# Fitting a nanobody to a Selenomonas PAS domain

The site on this PAS domain-containing protein from Selenomonas sp. poses a problem of mixed chemistry. Greasy side chains lie among charged and polar ones, so a binder has to cover nonpolar surface while finding partners for the polar groups it takes out of water.

Target sequence: MHQADGRILYANDALVTLFGCKTAEAFRTFSKGKASTLIHPDDKARVKAALAAQSSAKDTTATTRCRIVTQDGTTKHVCIITRQVPDEERGVVSYSVIVEEENMA

Starting nanobody (VHH): QVQLQESGGGLVQTGGSLRLSCKASGRTSDGLRIAWSRQAPGKQREFVASINWSSGRAYYSGSVKGRFTVSRDNAKETVYLQMNDLKPEDSAVYYCAAYNFALFLLFGGDEKYWGRGTQVTVSS

Predicted complex (target, then binder):
Amino acid sequence: MHQADGRILYANDALVTLFGCKTAEAFRTFSKGKASTLIHPDDKARVKAALAAQSSAKDTTATTRCRIVTQDGTTKHVCIITRQVPDEERGVVSYSVIVEEENMA
Amino acid sequence: QVQLQESGGGLVQTGGSLRLSCKASGRTSDGLRIAWSRQAPGKQREFVASINWSSGRAYYSGSVKGRFTVSRDNAKETVYLQMNDLKPEDSAVYYCAAYNFALFLLFGGDEKYWGRGTQVTVSS
């Protein structure tokens, strides 16, 4: 998943399928074009606090674990790994990999 | 939590220079980024330059690369935008913004803190 300023620029087929969507258009409608919409509502405050506390010497990557809610309401546990890349037009663009975690962390 | 004050704007002739300051007060993590944006009348706000608070790594838009320099003075908690070889198209309100790197990656612009802006006018 590529994003800028929290808005989703691109989602590949694996991401679309992870959220139970049949098409990229259905995924875009479901997400409302925003990456933050994908996070389980009860996890948003905790994820914000965890991300705000993160420190990195390289300051290019952030990692968090949270629940997501799929289109049909199913909850999945995931690890989100996001890498920042400079962009001359937007300042920065984020590349995210979302990995579904098995029930045994 | 972060408060921003821009200063240093004004009127300058084409080819001139100005230095803008953005004083960031409050407490932040090592993931803090400071970015300069600008908005001319009737246009959308556009990215100018940014600096990583902890590393000092700077990034520039193509339109200002080679003319503008962003820097940070850790002791004064201030970020500077040195603008050289100014052109009339550089005229705009300049804003600084602060954001936590990791928060911004997932939550975007809703997690930015903006200054009030400072006017830069470049006369021909």

Every structure and every verdict on binding here is computed, and none is measured. Each trial mutates the parent, meaning the best design so far. Numbering runs sequentially along each chain, without an antibody scheme. Target residues are always marked "target", and all others belong to the nanobody, whose binding loops are CDR1, CDR2 and CDR3.

## The CDR1 and CDR3 loops

Q: What do D30→T in CDR1 and L106→M and D110→T in CDR3 do?

A: Computed binding goes down, so the starting design stays the parent. Two negative charges disappear, but neither design has a reliable pose whose contacts could explain the result.

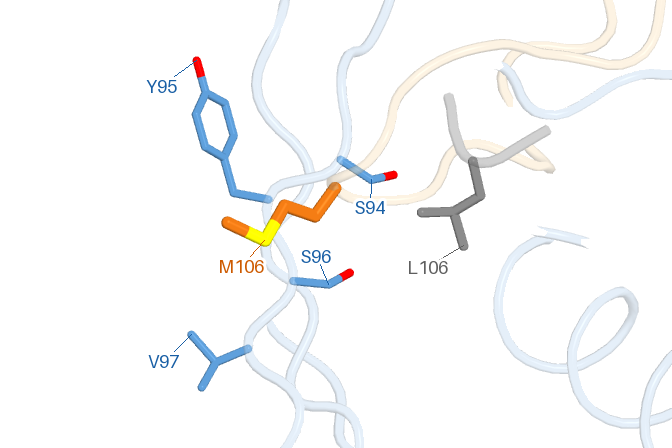
L106→M with target S94, Y95, S96 and V97; the old side chain is gray, the new one orange and the target's residues blue. These views use one predicted model apiece and draw its polar contacts as dashes; the discussion ignores those that don't recur across predictions.

Q: What about D30→S in CDR1 with Y99→M and A102→Y in CDR3?

A: Predicted affinity decreases. CDR3 loses one aromatic ring and gains another, and its placement on the target remains too uncertain to interpret.

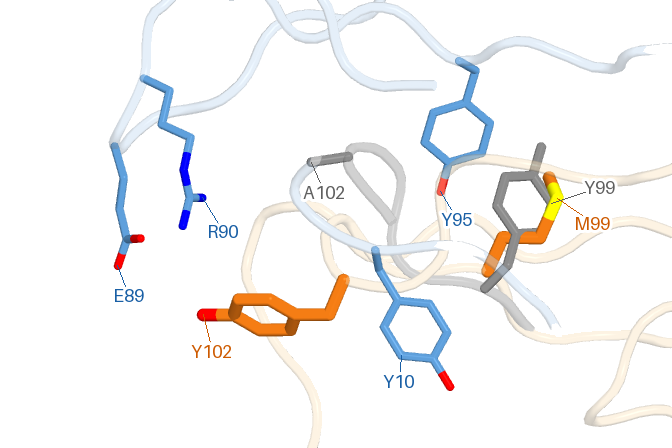
A102→Y and Y99→M with target Y10, E89, R90 and Y95.

Q: How do the adjacent CDR3 mutations L106→Q, F107→L and G108→N fare?

A: They are predicted to impair binding. The stretch becomes more polar, again with no trustworthy contacts to examine.

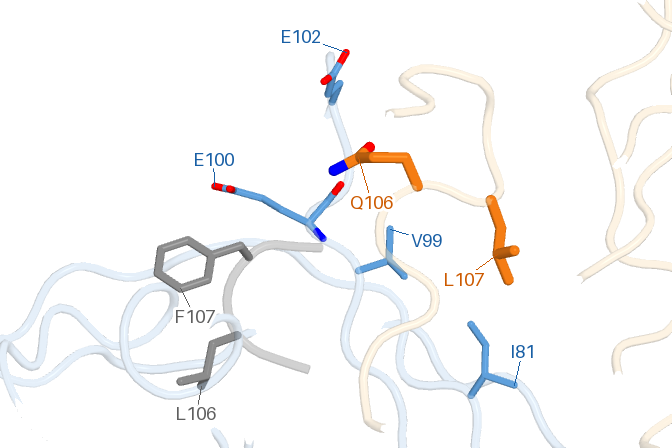
F107→L and L106→Q with target I81, V99, E100 and E102.

Q: What follows from F101→D, F104→N and L105→D in CDR3?

A: Predicted affinity increases, and all three mutations enter the parent. With polar residues replacing three greasy ones, a defined pose appears. N104 hydrogen-bonds to target D5, D105 hydrogen-bonds to target Q3 and S94, and both make backbone hydrogen bonds with target G6. D101 only grazes target Q84. This polar patch plausibly suits the new chemistry, though no mutation can be credited alone.

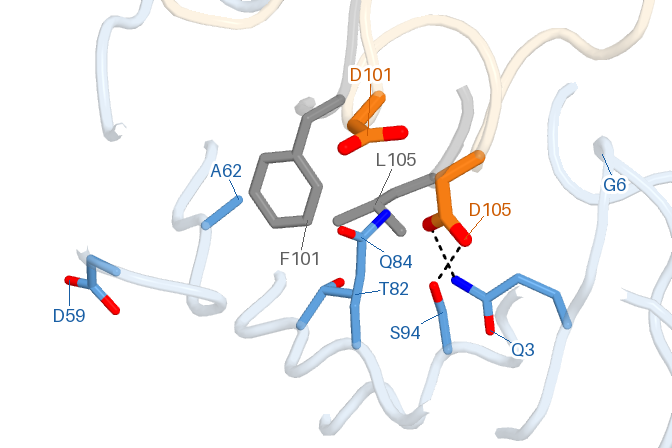
L105→D and F101→D with target Q3, G6, Q84 and S94.

## CDR3 and its neighbours

Q: What happens with S54→G in CDR2 and D101→G and L103→Q in CDR3?

A: Computed binding goes down sharply, and the pose becomes uncertain. In the parent, S54 rests against target A57, L103 lies against target K48, and D101 brushes target Q84. Two glycines may loosen the loops, and glutamine may suit the lysine's hydrocarbon stem less well than leucine.

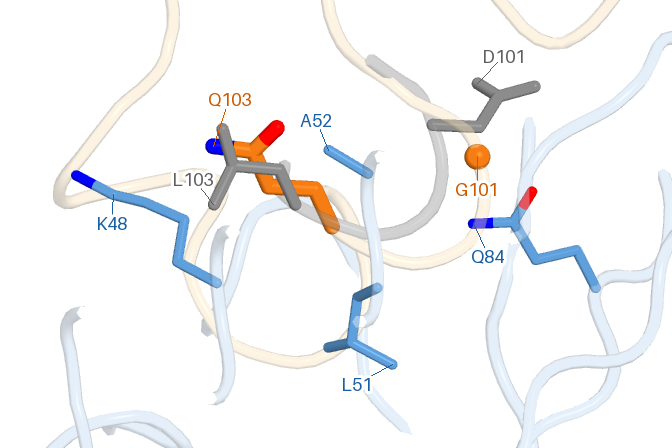
L103→Q and D101→G with target K48, L51, A52 and Q84.

Q: And S54→H in CDR2 with L103→Y and N104→T in CDR3?

A: Predicted affinity decreases greatly, leaving no dependable pose. The rings may be too bulky beside target A57 and K48. Threonine also replaces the asparagine bonded to target D5, but these effects cannot be separated.

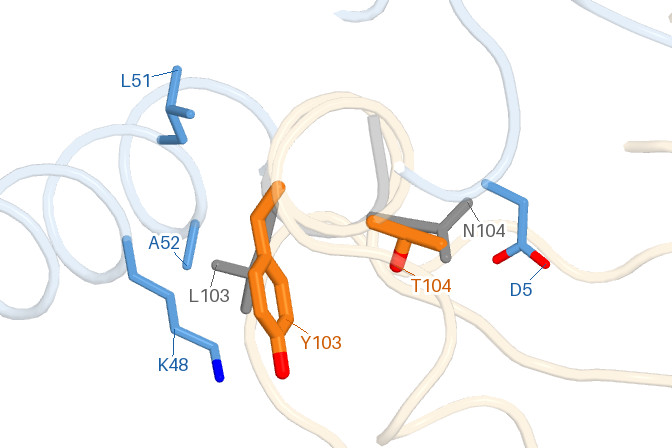
L103→Y and N104→T with target D5, K48, L51 and A52.

Q: How does the parent respond to D30→E in CDR1 with L106→G and F107→M in CDR3?

A: The set is predicted to impair binding severely, and no clear placement survives. The parent's D30 hydrogen-bonds to target S55, the L106 backbone pairs with that of target S36, and F107 nestles among target S36, I39, K44, V47 and K48. Methionine may fill that space less well than a ring, while glycine may leave the backbone too mobile.

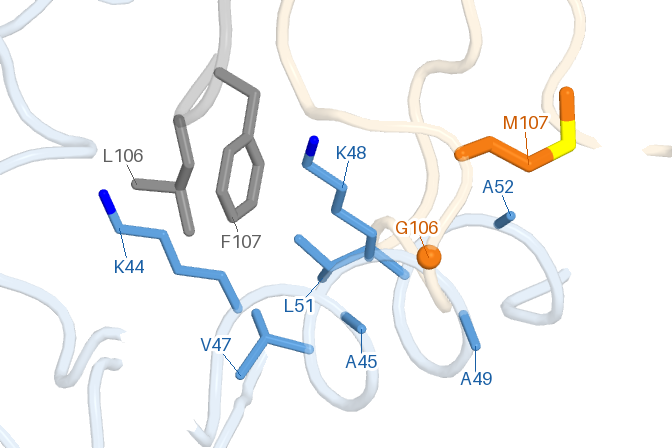
F107→M and L106→G with target K44, V47, K48 and L51.

Q: What comes of S29→F in CDR1, S55→I in CDR2 and G109→P in CDR3?

A: Computed binding goes up, and all three are carried forward. P109 presses against target D5, which glycine only brushes, and may stiffen the loop. I55 trades serine's packing against target A57 for light contact with target A57, D59 and T60. F29 has no lasting contact, whereas serine grazes target A52.

Elsewhere, R33, A102 and D105 gain packing against target V92, T82 and A4 respectively, while packing against target S55 and P86 and a backbone bond to target E88 are lost. The gain belongs to the set as a whole.

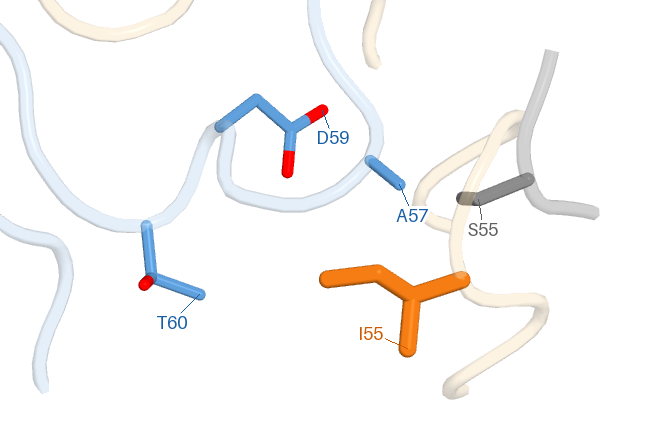
S55→I with target A57, D59 and T60.

Q: What is the effect of R33→F in CDR1 with D105→W and F107→R in CDR3?

A: Predicted affinity decreases steeply, and the pose is no longer credible. The parent's R33 lies against target V92, while D105 hydrogen-bonds to target S94 and the backbone of target D5. Tryptophan probably cannot fit that network, and arginine at 107 would bring positive charge toward target K44 and K48.

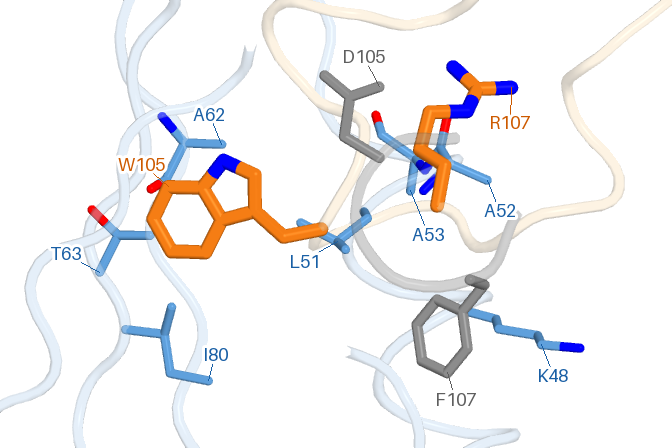
D105→W and F107→R with target K48, L51, A62 and I80.

Q: Where do D30→S in CDR1 and F107→I and G108→L in CDR3 lead?

A: Computed binding goes far down, with no settled pose. D30 only skims target S55 in this parent. Isoleucine may not reproduce the ring's broad contact with target K44, V47 and K48, and leucine may crowd target D5 and G6, which G108 just reaches.

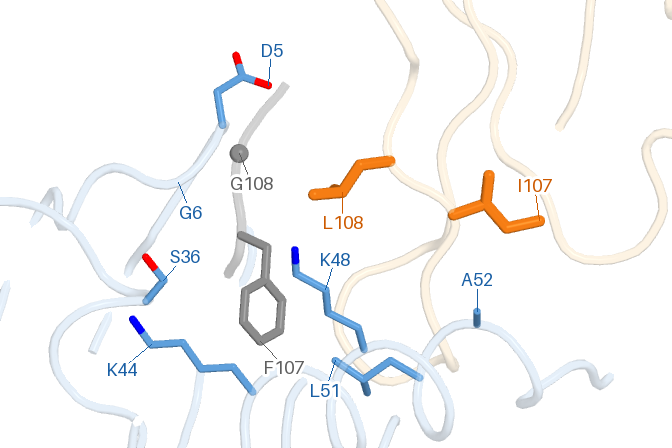
F107→I and G108→L with target D5, G6, S36, K44 and K48.

## The CDR1 and CDR2 flank

Q: What do R33→K in CDR1 and I55→L and Y59→F in CDR2 do?

A: They are predicted to impair binding greatly, although a pose remains. K33 keeps only a trace of arginine's contact with target V92, and F59 lies against target P86 instead of target G91 and V92. L55 settles against target K58, and A102 loses its packing against target T82. A weaker hold around target V92 may explain why such conservative mutations cost so much.

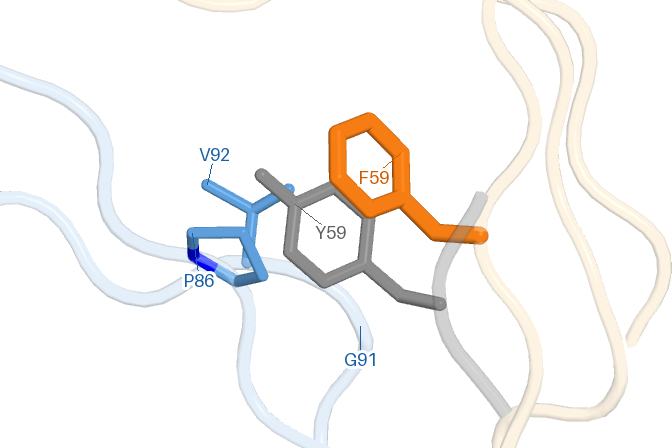
Y59→F with target P86, G91 and V92.

Q: What about D30→Y alone, in CDR1?

A: Predicted affinity decreases sharply. Tyrosine leans on target A57, where aspartate only grazes target S55. Elsewhere, K65 gains a salt bridge to target E88 and D105 a hydrogen bond to target Q84, but Y59 leaves target G91 and V92 for target P86, and N100 loses its bond to the backbone of target L51. One larger side chain apparently shifts the wider interface, and the new contacts do not compensate.

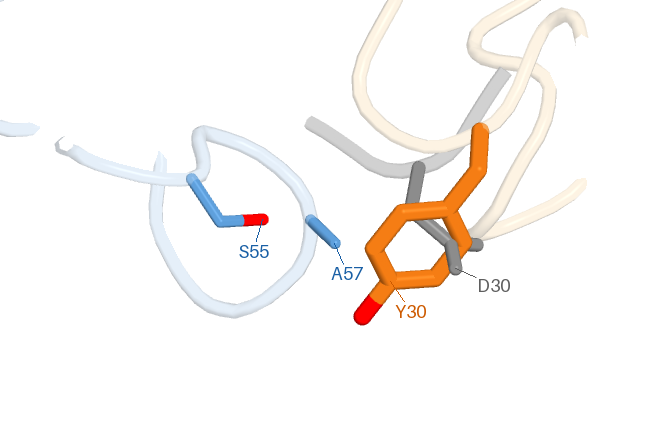
D30→Y with target S55 and A57.

## CDR3 between the target's helices and strands

Q: How do S54→V in CDR2 and L106→Q and P109→R in CDR3 fare?

A: Computed binding goes down steeply, and the placement becomes unreliable. The parent's L106 covers target A35 and I39, P109 meets target D5, and S54 brushes target A57. Glutamine probably suits the nonpolar pair poorly, and any attraction between arginine and target D5 fails to rescue the set.

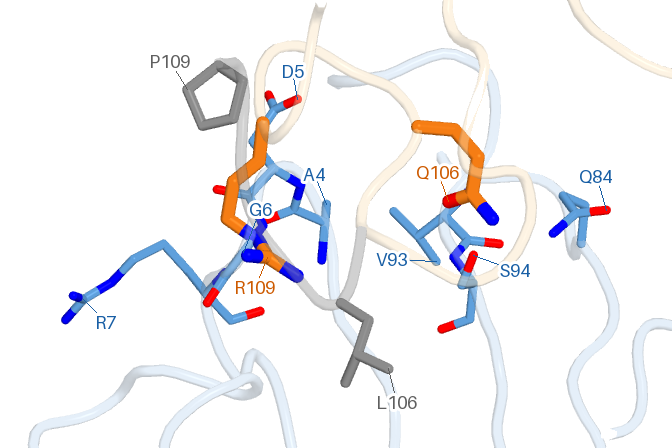
L106→Q and P109→R with target A4, D5, G6 and S94.

Q: What happens with I55→V in CDR2 and D101→Q and F107→Q in CDR3?

A: A large decrease in predicted affinity follows, without a convincing pose. I55 makes only light contacts in the parent, and D101 rests against target Q84. Losing the ring beside target V47 and K48 is a plausible cause, though this trial does not isolate it.

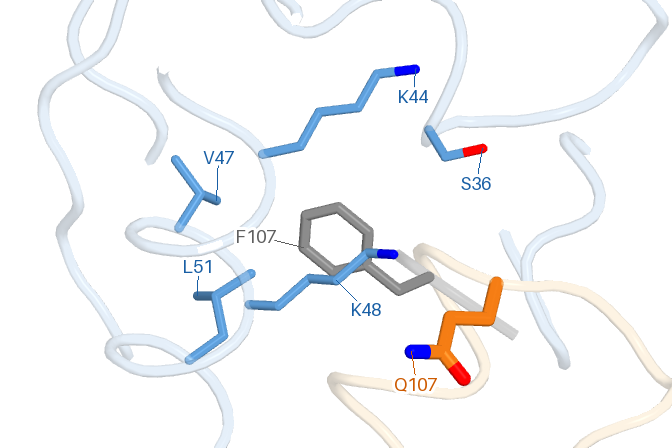
F107→Q with target S36, K44, V47, K48 and L51.

Q: And D101→L, L103→G and L106→E, all in CDR3?

A: These are predicted to impair binding severely, and the pose is again uncertain. Besides changing the partner of target Q84, they remove the leucine covering target K48, L51 and A52 and put a charge where the other covers target A35 and I39. Both leucine mutations probably sacrifice nonpolar packing.

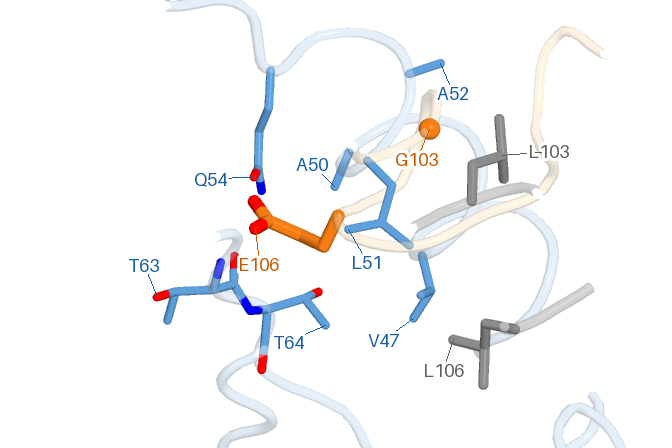
L106→E and L103→G with target V47, A50, L51 and A52.

Q: What comes of D105→V, L106→F and E111→L in CDR3?

A: Computed binding goes far down, though the nanobody still docks. V105 sits against target Q3, T82, Q84 and S94 without aspartate's hydrogen bonds. F106 keeps the backbone bond to target S36 and meets target I39, L51 and I80, while L111 forfeits the salt bridge to target K48. R33, Y59 and N100 also lose contacts. The new packing seemingly cannot repay the lost polar bonds.

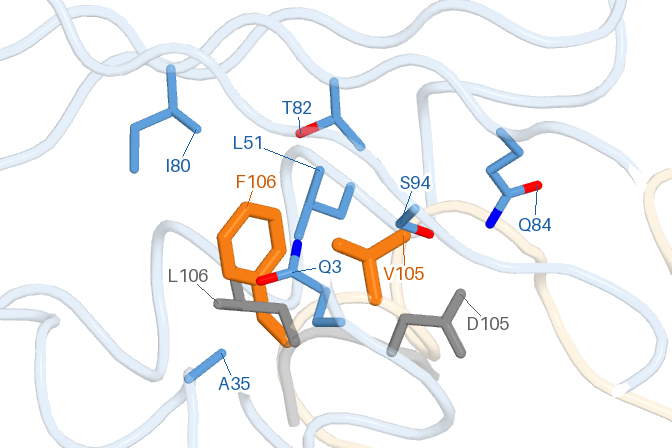
D105→V and L106→F with target Q3, A35, L51, I80 and S94.

Q: What does N104→A alone do in CDR3?

A: Predicted affinity increases, and the mutation is kept. Alanine gives up the hydrogen bond to target D5 but retains the backbone bond with target G6. Although A102 loses its packing against target T82, G31 and N52 gain hydrogen bonds to target S56, and N100 gains one to target Q54. The smaller side chain may let the loops seat better.

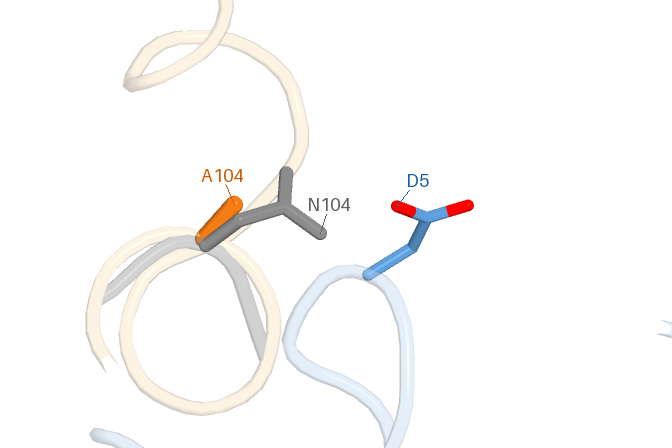
N104→A with target D5.

## The whole interface

The best design carries S29→F, S55→I, F101→D, F104→A, L105→D and G109→P. Its computed binding is far above the starting design's, and its interface is predicted with moderate confidence.

Final sequence: QVQLQESGGGLVQTGGSLRLSCKASGRTFDGLRIAWSRQAPGKQREFVASINWSIGRAYYSGSVKGRFTVSRDNAKETVYLQMNDLKPEDSAVYYCAAYNDALADLFGPDEKYWGRGTQVTVSS

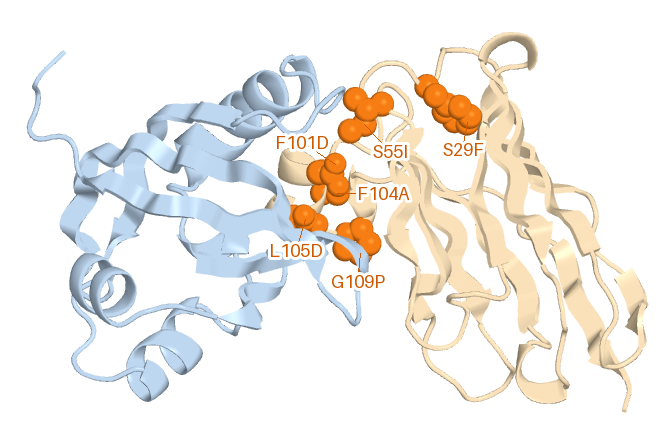
The final complex, with the target pale blue, the nanobody pale orange and side chains that differ from the start as orange spheres.

The predictions favor a CDR3 with two kinds of chemistry. Nonpolar L103, L106 and F107 cover the target's helices, while D105 hydrogen-bonds around target D5 and S94. Alanine is preferred over asparagine at 104, where the backbone does the bonding. P109 rests against target D5, and E111 and K112 form salt bridges with target K48 and D5 respectively. On the flank, R33, Y59 and framework F47 lay long or aromatic side chains over target R90, G91 and V92.

The predictions disfavor tyrosine at 30, along with combinations that replace L103, L106 or F107, put a hydrophobic residue at 105, or draw Y59 away from target G91 and V92. Only D30→Y and N104→A are tested alone, so the other preferences are inferences from contacts and grouped mutations.